The binder covers a patch of the bacterial endoribonuclease YbeY where several strands lie beside a helical stretch. The surface is chemically mixed, with tyrosines, a phenylalanine and a leucine set among polar and charged side chains.

Target sequence: MPLKPLALSLQWGRFDAAAAQRSALPRHLIRRWIRHALTTDAEITVRIVGADEGRQLNRTYRNKDYATNVLTFVYSQAPLVTADLLLCAPVIEREAQQQGKHLQAHYAHMLVHGTLHAQGWDHEGSADADAMQARETQIMQALGFADPYARQPG

The starting design is a helical minibinder of 70 residues: MSEKERRVAELDAEIAELLRAFKRGEISYAEALRRLHRIHRRYIELGADSWEKIVKALKRIPEIKEAAAQ

The predicted pose of the binder on its target:
Amino acid sequence: MPLKPLALSLQWGRFDAAAAQRSALPRHLIRRWIRHALTTDAEITVRIVGADEGRQLNRTYRNKDYATNVLTFVYSQAPLVTADLLLCAPVIEREAQQQGKHLQAHYAHMLVHGTLHAQGWDHEGSADADAMQARETQIMQALGFADPYARQPG
Amino acid sequence: MSEKERRVAELDAEIAELLRAFKRGEISYAEALRRLHRIHRRYIELGADSWEKIVKALKRIPEIKEAAAQ
Repeated sequence: MPLKPLALSLQWGRFDAAAAQRSALPRHLIRRWIRHALTTDAEITVRIVGADEGRQLNRTYRNKDYATNVLTFVYSQAPLVTADLLLCAPVIEREAQQQGKHLQAHYAHMLVHGTLHAQGWDHEGSADADAMQARETQIMQALGFADPYARQPG
Repeated sequence: MSEKERRVAELDAEIAELLRAFKRGEISYAEALRRLHRIHRRYIELGADSWEKIVKALKRIPEIKEAAAQ
């Protein structure tokens, strides 16, 4: 099946580790990871930010004073998904380190997760969460990554 | 005022008008979101800071489900 067209805007916020993470996360990989999660045409903006901007935007939108790994804003769904994905680099890096994951793998998972959410995948019930996680695992493995929900042995 | 600053001010005004139109019921939820997305992309094209403005606007466009379509 051919991959669906994606118009991607990629932005990097200002934070101390931006240059190092940017070199590990070239645009063509981010685009490939998102496109493998698409079943429809899409226009997606990805912004990768530091902890302060991540906390501020989560406070503004969800009234919560902490940074989260991925924040998704959906404007439309099929036949054209339009969405913004906000990724908090230090949260994602910390999670990757704590879980023994390669940084690219954890970013790919966050982007796949956010892209599925933008397309209307939901995880409010336990059955919906199981279905979404199964789909994420299928996409991640097709990209050549390990199952993102397998815990590493301590 | 630079040309970029003028165009940013125009986009700021477009958000304000969008929110007014939505609050008055002149445009639908779906139309408000489509317009806001286009405005966000125009900020991005200018290289202007936009995310807090867009997120604040999104909070003022609450979803109204079709469950009341009777």

Everything said here about binding, structures and outcomes alike, comes from computational prediction rather than measurement.

At the start, the binder's second helix places L33, L36 and H37 against target Y75, with H37 also reaching target E43 and T82. Further along, binder H40 hydrogen-bonds to target D84, and binder I44 rests on target Q11 and T45. The third helix supplies W51, E52, V55, L58 and K59, which span the target's strands and helical stretch. Mutations always refer to the binder, and each trial is built on and compared with the best design so far.

Trial 1 makes L33S+H37Q, which underperforms the starting design in silico by a wide margin. Both original second-helix residues lie against target Y75, and with them replaced the binder has no reliable placement. Small, polar serine and flexible glutamine may cover the tyrosine poorly, but this trial cannot separate their effects.

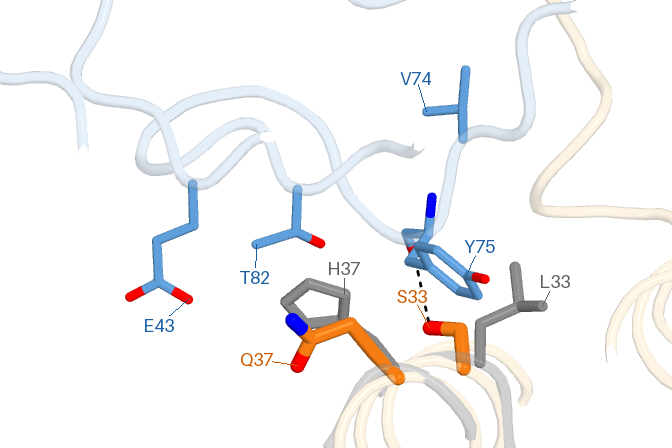
L33S+H37Q near target E43, V74, Y75 and T82, with old side chains in gray, new ones in orange and target residues in blue. Dashes in these pictures mark polar contacts in a single prediction; some don't hold up in repeat predictions, and the text doesn't count them.

Trial 2, L36F, also underperforms badly in silico. The second-helix leucine sits against target Y75, whereas phenylalanine only grazes it, and binder H37 loses its contact with target E43. A larger hydrophobic residue need not pack better: the rigid ring probably cannot settle where leucine does.

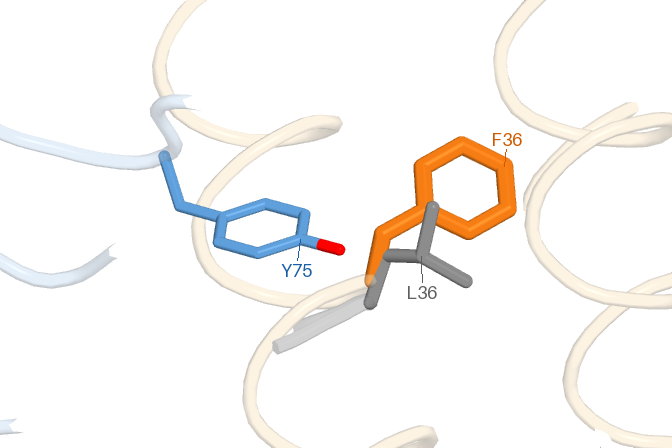
L36F beside target Y75.

In trial 3, H37R strongly underperforms in silico. Arginine keeps histidine's contacts with target E43, Y75 and T82 and adds a salt bridge to E43. Elsewhere on the helix, however, binder L36 leaves target Y75 and binder I44 leaves target T45. Accommodating the long side chain may cost more in neighboring packing than the charge pair returns.

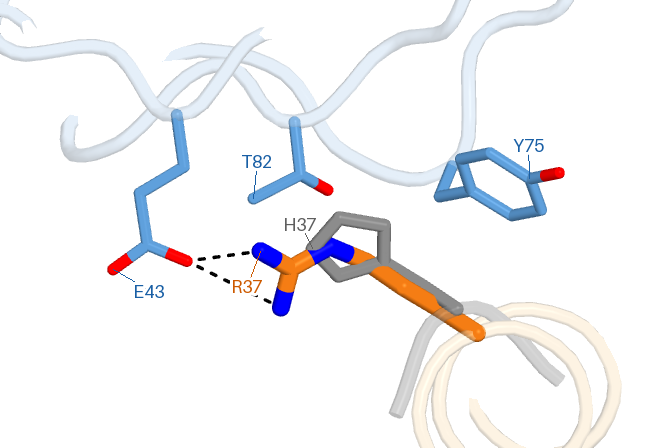
H37R with target E43, Y75 and T82.

Trial 4 introduces L33Y, and the variant underperforms in silico. Tyrosine lies against target Y75 just as leucine does, so the contacts do not explain the drop. Its flat ring and polar tip may simply fit less well.

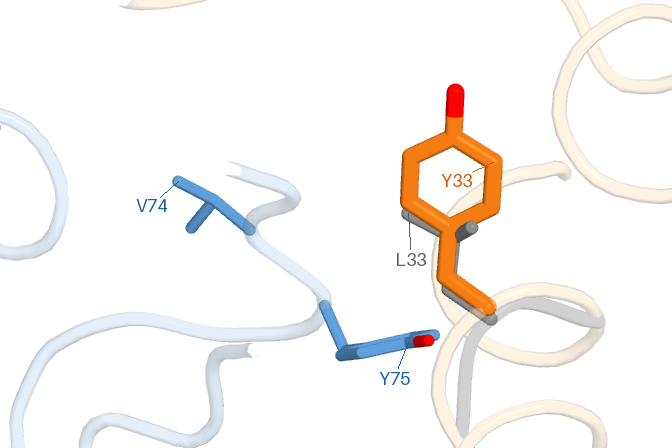
L33Y next to target V74 and Y75.

With L33V, trial 5 underperforms heavily in silico. Where leucine meets target Y75, the valine variant yields no dependable bound arrangement. Valine is hydrophobic too, but it is shorter, and its branch next to the backbone is less comfortable in a helix. Taken with serine and tyrosine, it suggests that position 33 needs enough reach to meet the target's ring.

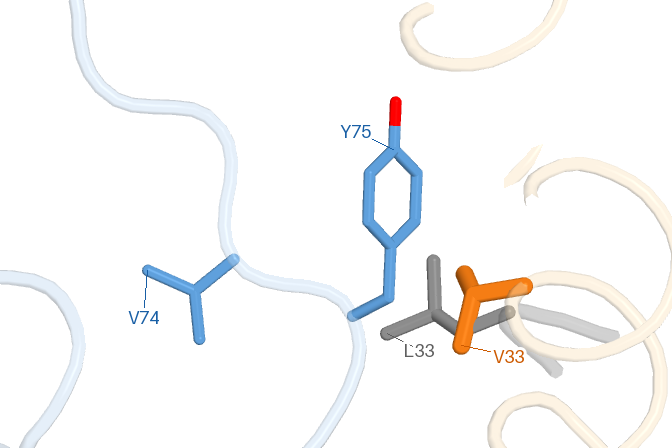
L33V alongside target V74 and Y75.

Trial 6 combines R41Y+K56E and greatly underperforms in silico. Originally, second-helix R41 only brushes target A7, S9, E43 and T45, and third-helix K56 only brushes target T60. The binder now sits differently, with Y41 against target R47, L57 and L86 and hydrogen-bonded to target D84, while E56 makes no lasting contact. Those partners belong to binder W51 in the starting design, so tyrosine may be competing for its site, although neither mutation is tested alone.

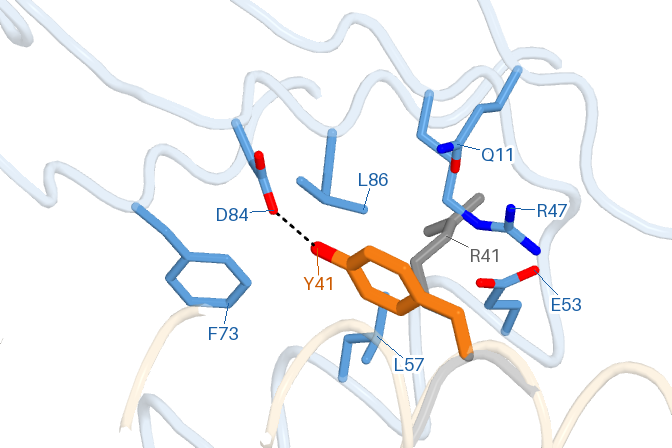
R41Y, with the old binder laid onto the new pose, among target residues including R47, L57, D84 and L86.

W51D, in trial 7, underperforms severely in silico. This third-helix tryptophan hydrogen-bonds to target Q11 and spreads across target T45, R47, L57, F73, D84 and L86. With aspartate, the binder cannot be placed with confidence. The likely cause is the loss of a broad packing surface, perhaps compounded by a negative charge close to target D84.

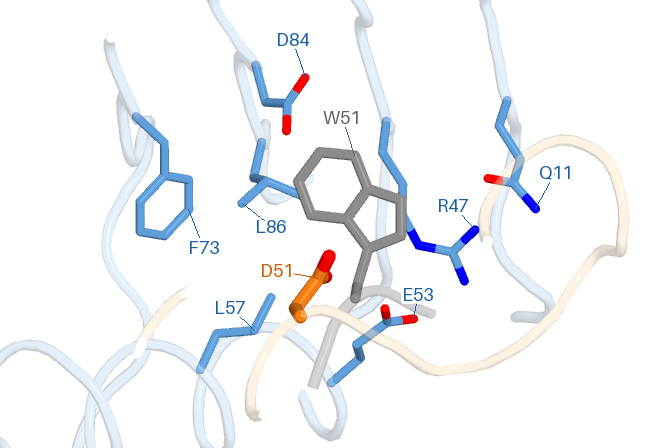
W51D amid target Q11, R47, E53, L57, F73, D84 and L86.

Trial 8 tests V55T, which underperforms in silico. On the third helix, valine touches target L57, T60, Y61 and F73, while threonine keeps only T60 and Y61. The two side chains have nearly the same shape, so exchanging a methyl for a hydroxyl probably costs the contacts with the most hydrophobic partners.

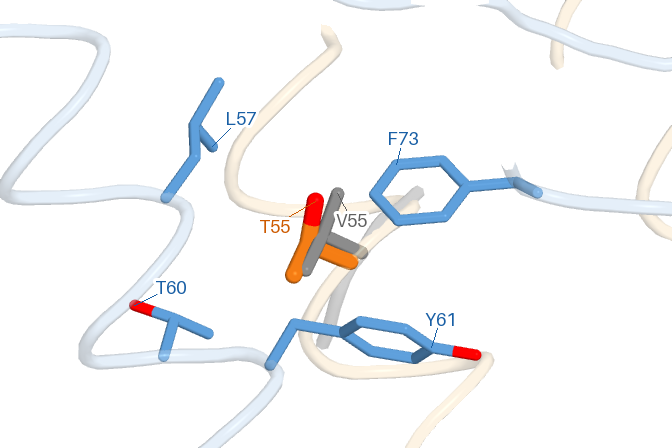
V55T facing target L57, T60, Y61 and F73.

In trial 9, H37Y underperforms by a large margin in silico. Tyrosine retains target Y75 and T82 and turns the contact with target E43 into a hydrogen bond. The binder shifts, though, and its W51 loses target L57 and F73. A bulkier residue on one helix appears to disturb packing on the other.

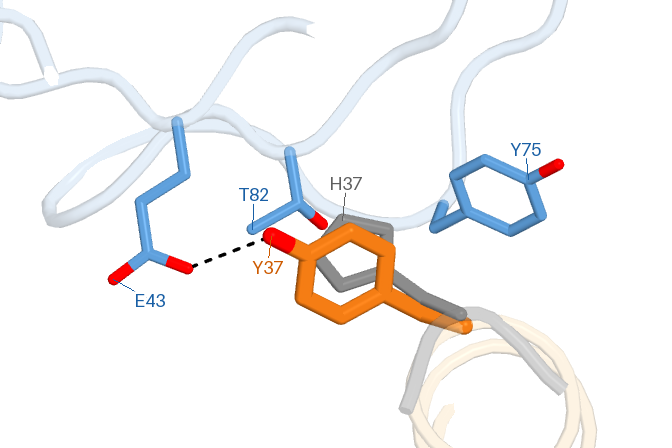
H37Y near target E43, Y75 and T82.

Trial 10 combines I44M+K56T and outperforms the starting design in silico. On the second helix, methionine keeps isoleucine's contacts with target Q11 and T45 and extends to target S9 and L10. Threonine, like the lysine before it, hardly meets target T60. Binder H37 also gains hydrogen bonds to target D84 and the backbone of target A83, and binder H40 now packs against D84. Methionine's flexible chain may help seat the helix, but the credit belongs to the pair. Both mutations are carried forward in the best design so far.

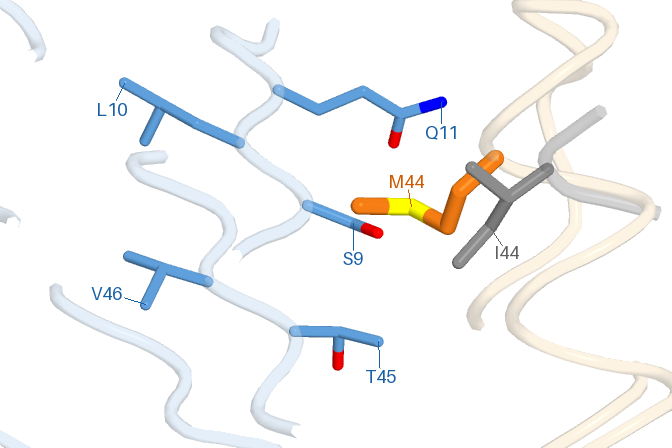
I44M with target S9, L10, Q11, T45 and V46.

Adding P62D in trial 11 gives a variant that outperforms the best design so far in silico. The third-helix proline has no persistent target contact, whereas aspartate hydrogen-bonds to target Y61. Binder H40 gains a hydrogen bond to target Y75, while binder H37 gives up target E43 and its bonds to target A83 and D84. The new bonds may explain the gain, and removing proline may also relax the helix. I44M+K56T+P62D becomes the best design so far.

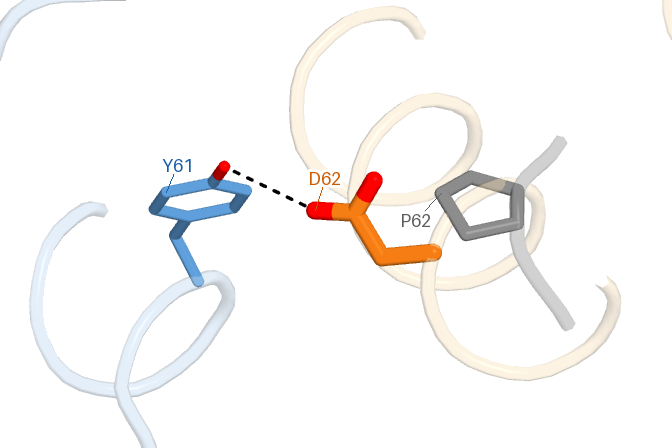
P62D beside target Y61.

Trial 12 makes H37Y on this new background, where it again underperforms sharply in silico. Histidine here rests on target Y75 and T82, and with tyrosine no convincing complex emerges. The accumulated mutations do not seem to have made room for the larger ring.

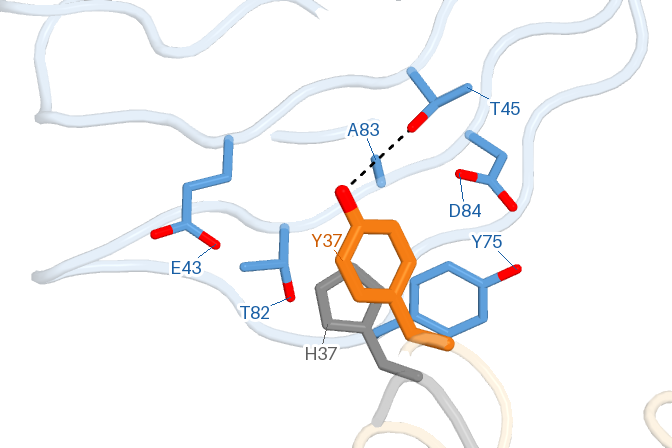
H37Y among target E43, T45, Y75, T82, A83 and D84.

Trial 13, H37Y+T56K, likewise underperforms greatly in silico. It restores the original lysine at a position that only skims target T60, and the binder's placement remains uncertain. Since H37Y alone has the same effect, tyrosine is the probable cause, and lysine offers no rescue.

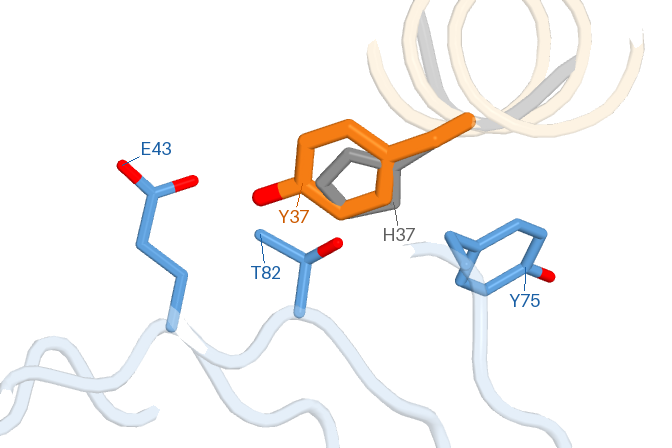
H37Y near target E43, Y75 and T82, with the variant laid onto the earlier design's pose.

In trial 14, E52R underperforms in silico. The third-helix glutamate lies against target Q56 and hydrogen-bonds to target T60. Arginine keeps the first contact but loses the bond, and a new contact between binder W51 and target L86 does not make up the difference. Glutamate can accept a hydrogen bond from a hydroxyl, whereas arginine's side chain is a longer donor, which may suit this spot less well.

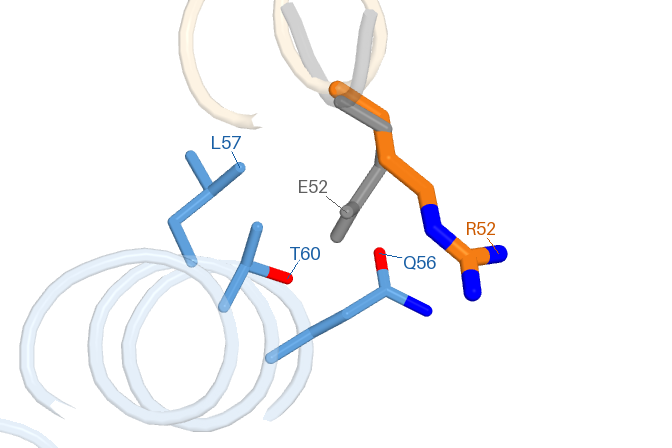
E52R facing target Q56, L57 and T60.

Trial 15 pairs A9R+H37Y, and the result underperforms heavily in silico. Binder A9 lies on the first helix without any stable target contact, while binder H37 meets target Y75 and T82. The variant finds no trustworthy position on the target. H37Y is enough to produce that outcome, so little can be learned about A9R.

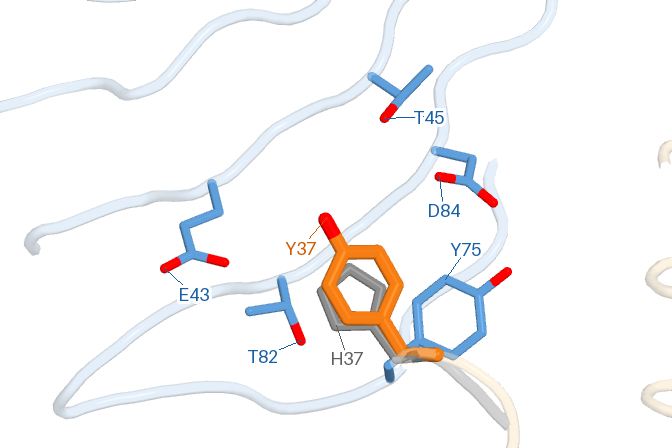
H37Y with target E43, T45, Y75, T82 and D84, the variant overlaid on the earlier design's pose.

V55L, in trial 16, performs about level with the best design so far in silico. Leucine keeps target L57, Y61 and F73 but drops target T60. Binder H37 picks up target E43 and A83, including a hydrogen bond to the latter's backbone, while binder H40 loses its bond to target Y75. Compared with V55T, this suggests that the hydrophobic partners matter more here than T60. Valine is retained.

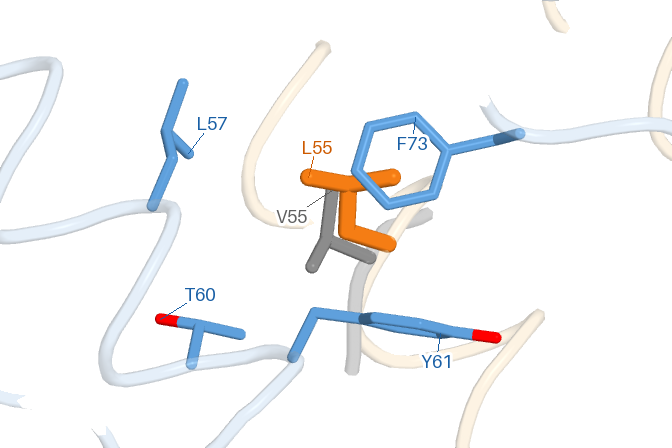
V55L alongside target L57, T60, Y61 and F73.

Trial 17 tries H37T, which strongly underperforms in silico. Without histidine against target Y75 and T82, the prediction no longer settles on a clear binding mode. Smaller, longer and bulkier replacements have all fared poorly, which points to a preference for histidine's particular shape and polarity.

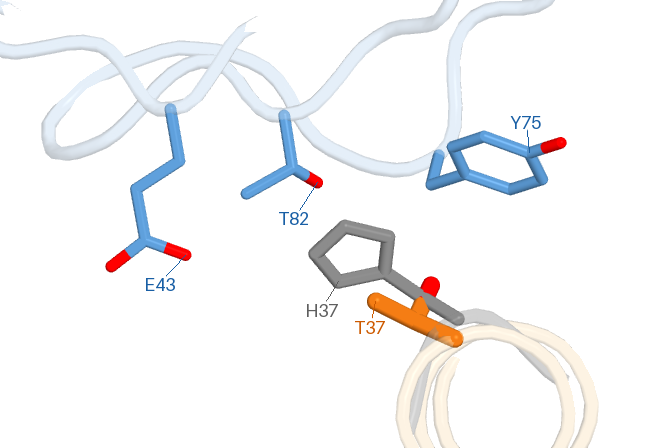
H37T next to target E43, Y75 and T82.

With L36Q+R41Q, trial 18 underperforms by a wide margin in silico. On the second helix, Q36 still lies against target Y75, and Q41 turns a glancing contact with target E43 into a hydrogen bond. Binder W51 gains target L86, but binder H40 loses its bond to target Y75. That loss, or a polar amide replacing leucine against the ring, could contribute, though the contacts do not clearly explain so large a drop and neither mutation is isolated.

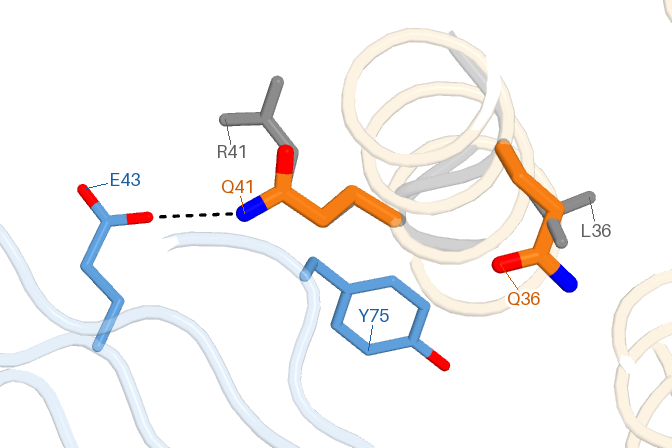
L36Q+R41Q with target E43 and Y75.

Trial 19 introduces L58E and underperforms severely in silico. The third-helix leucine nestles among target Y61, F73 and Y75. Glutamate keeps F73 and hydrogen-bonds to Y75, but loses Y61 and brings its negative charge close to target D84. Repulsion and the cost of burying a charge probably outweigh the gains elsewhere, where binder H37 hydrogen-bonds to target E43 and binder M44 regains target S9 and L10.

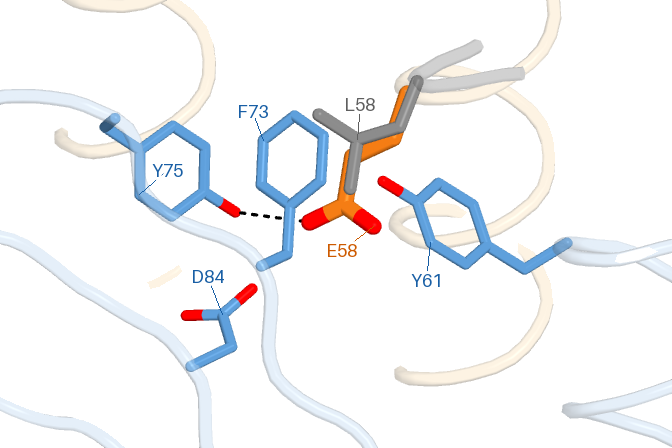
L58E amid target Y61, F73, Y75 and D84.

The best design overall is I44M+K56T+P62D, from trial 11. It far outperforms the starting design in silico, and its interface is predicted with confidence.

Final sequence: MSEKERRVAELDAEIAELLRAFKRGEISYAEALRRLHRIHRRYMELGADSWEKIVTALKRIDEIKEAAAQ

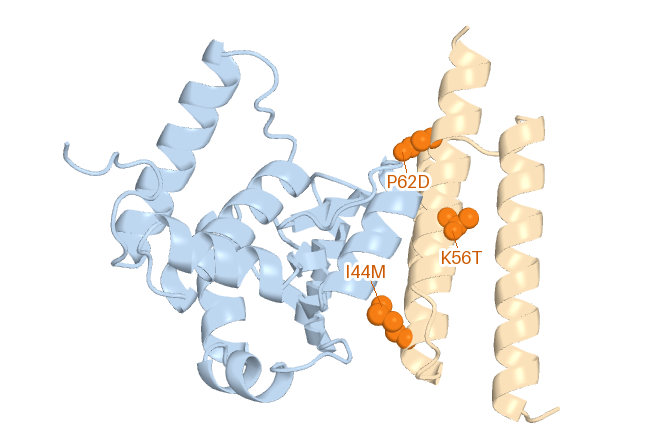
The whole final complex, with the target in pale blue, the binder in pale orange and side chains that differ from the start as orange spheres.

Against this surface of YbeY, the predictions favor two helices that cover the target's aromatic residues with closely fitting side chains. On the binder's second helix, they favor leucines at 33 and 36 against target Y75, and histidine at 37 against target Y75 and T82. Binder H40, never varied, hydrogen-bonds to target Y75 and D84. On the third helix, they favor tryptophan at 51 across target Q11, T45, R47, L57 and D84, a nonpolar valine or leucine at 55, and leucine at 58 among the target's aromatic rings.

Around this core, the predictions favor hydrogen-bond acceptors: glutamate at binder position 52 for target T60, and aspartate at 62 for target Y61, whose backbone also bonds to the unvaried binder K59. Binder M44 and T56 are favored as a pair, although neither is among the steady contacts of the final model.

The changes to avoid, by these predictions, are replacing binder H37, shortening position 33, enlarging 33 or 36 to an aromatic ring, making 55 polar, and placing an acid at 51 or 58 near target D84. A new hydrogen bond or salt bridge is not expected to strengthen binding if it comes at the expense of the packing around it.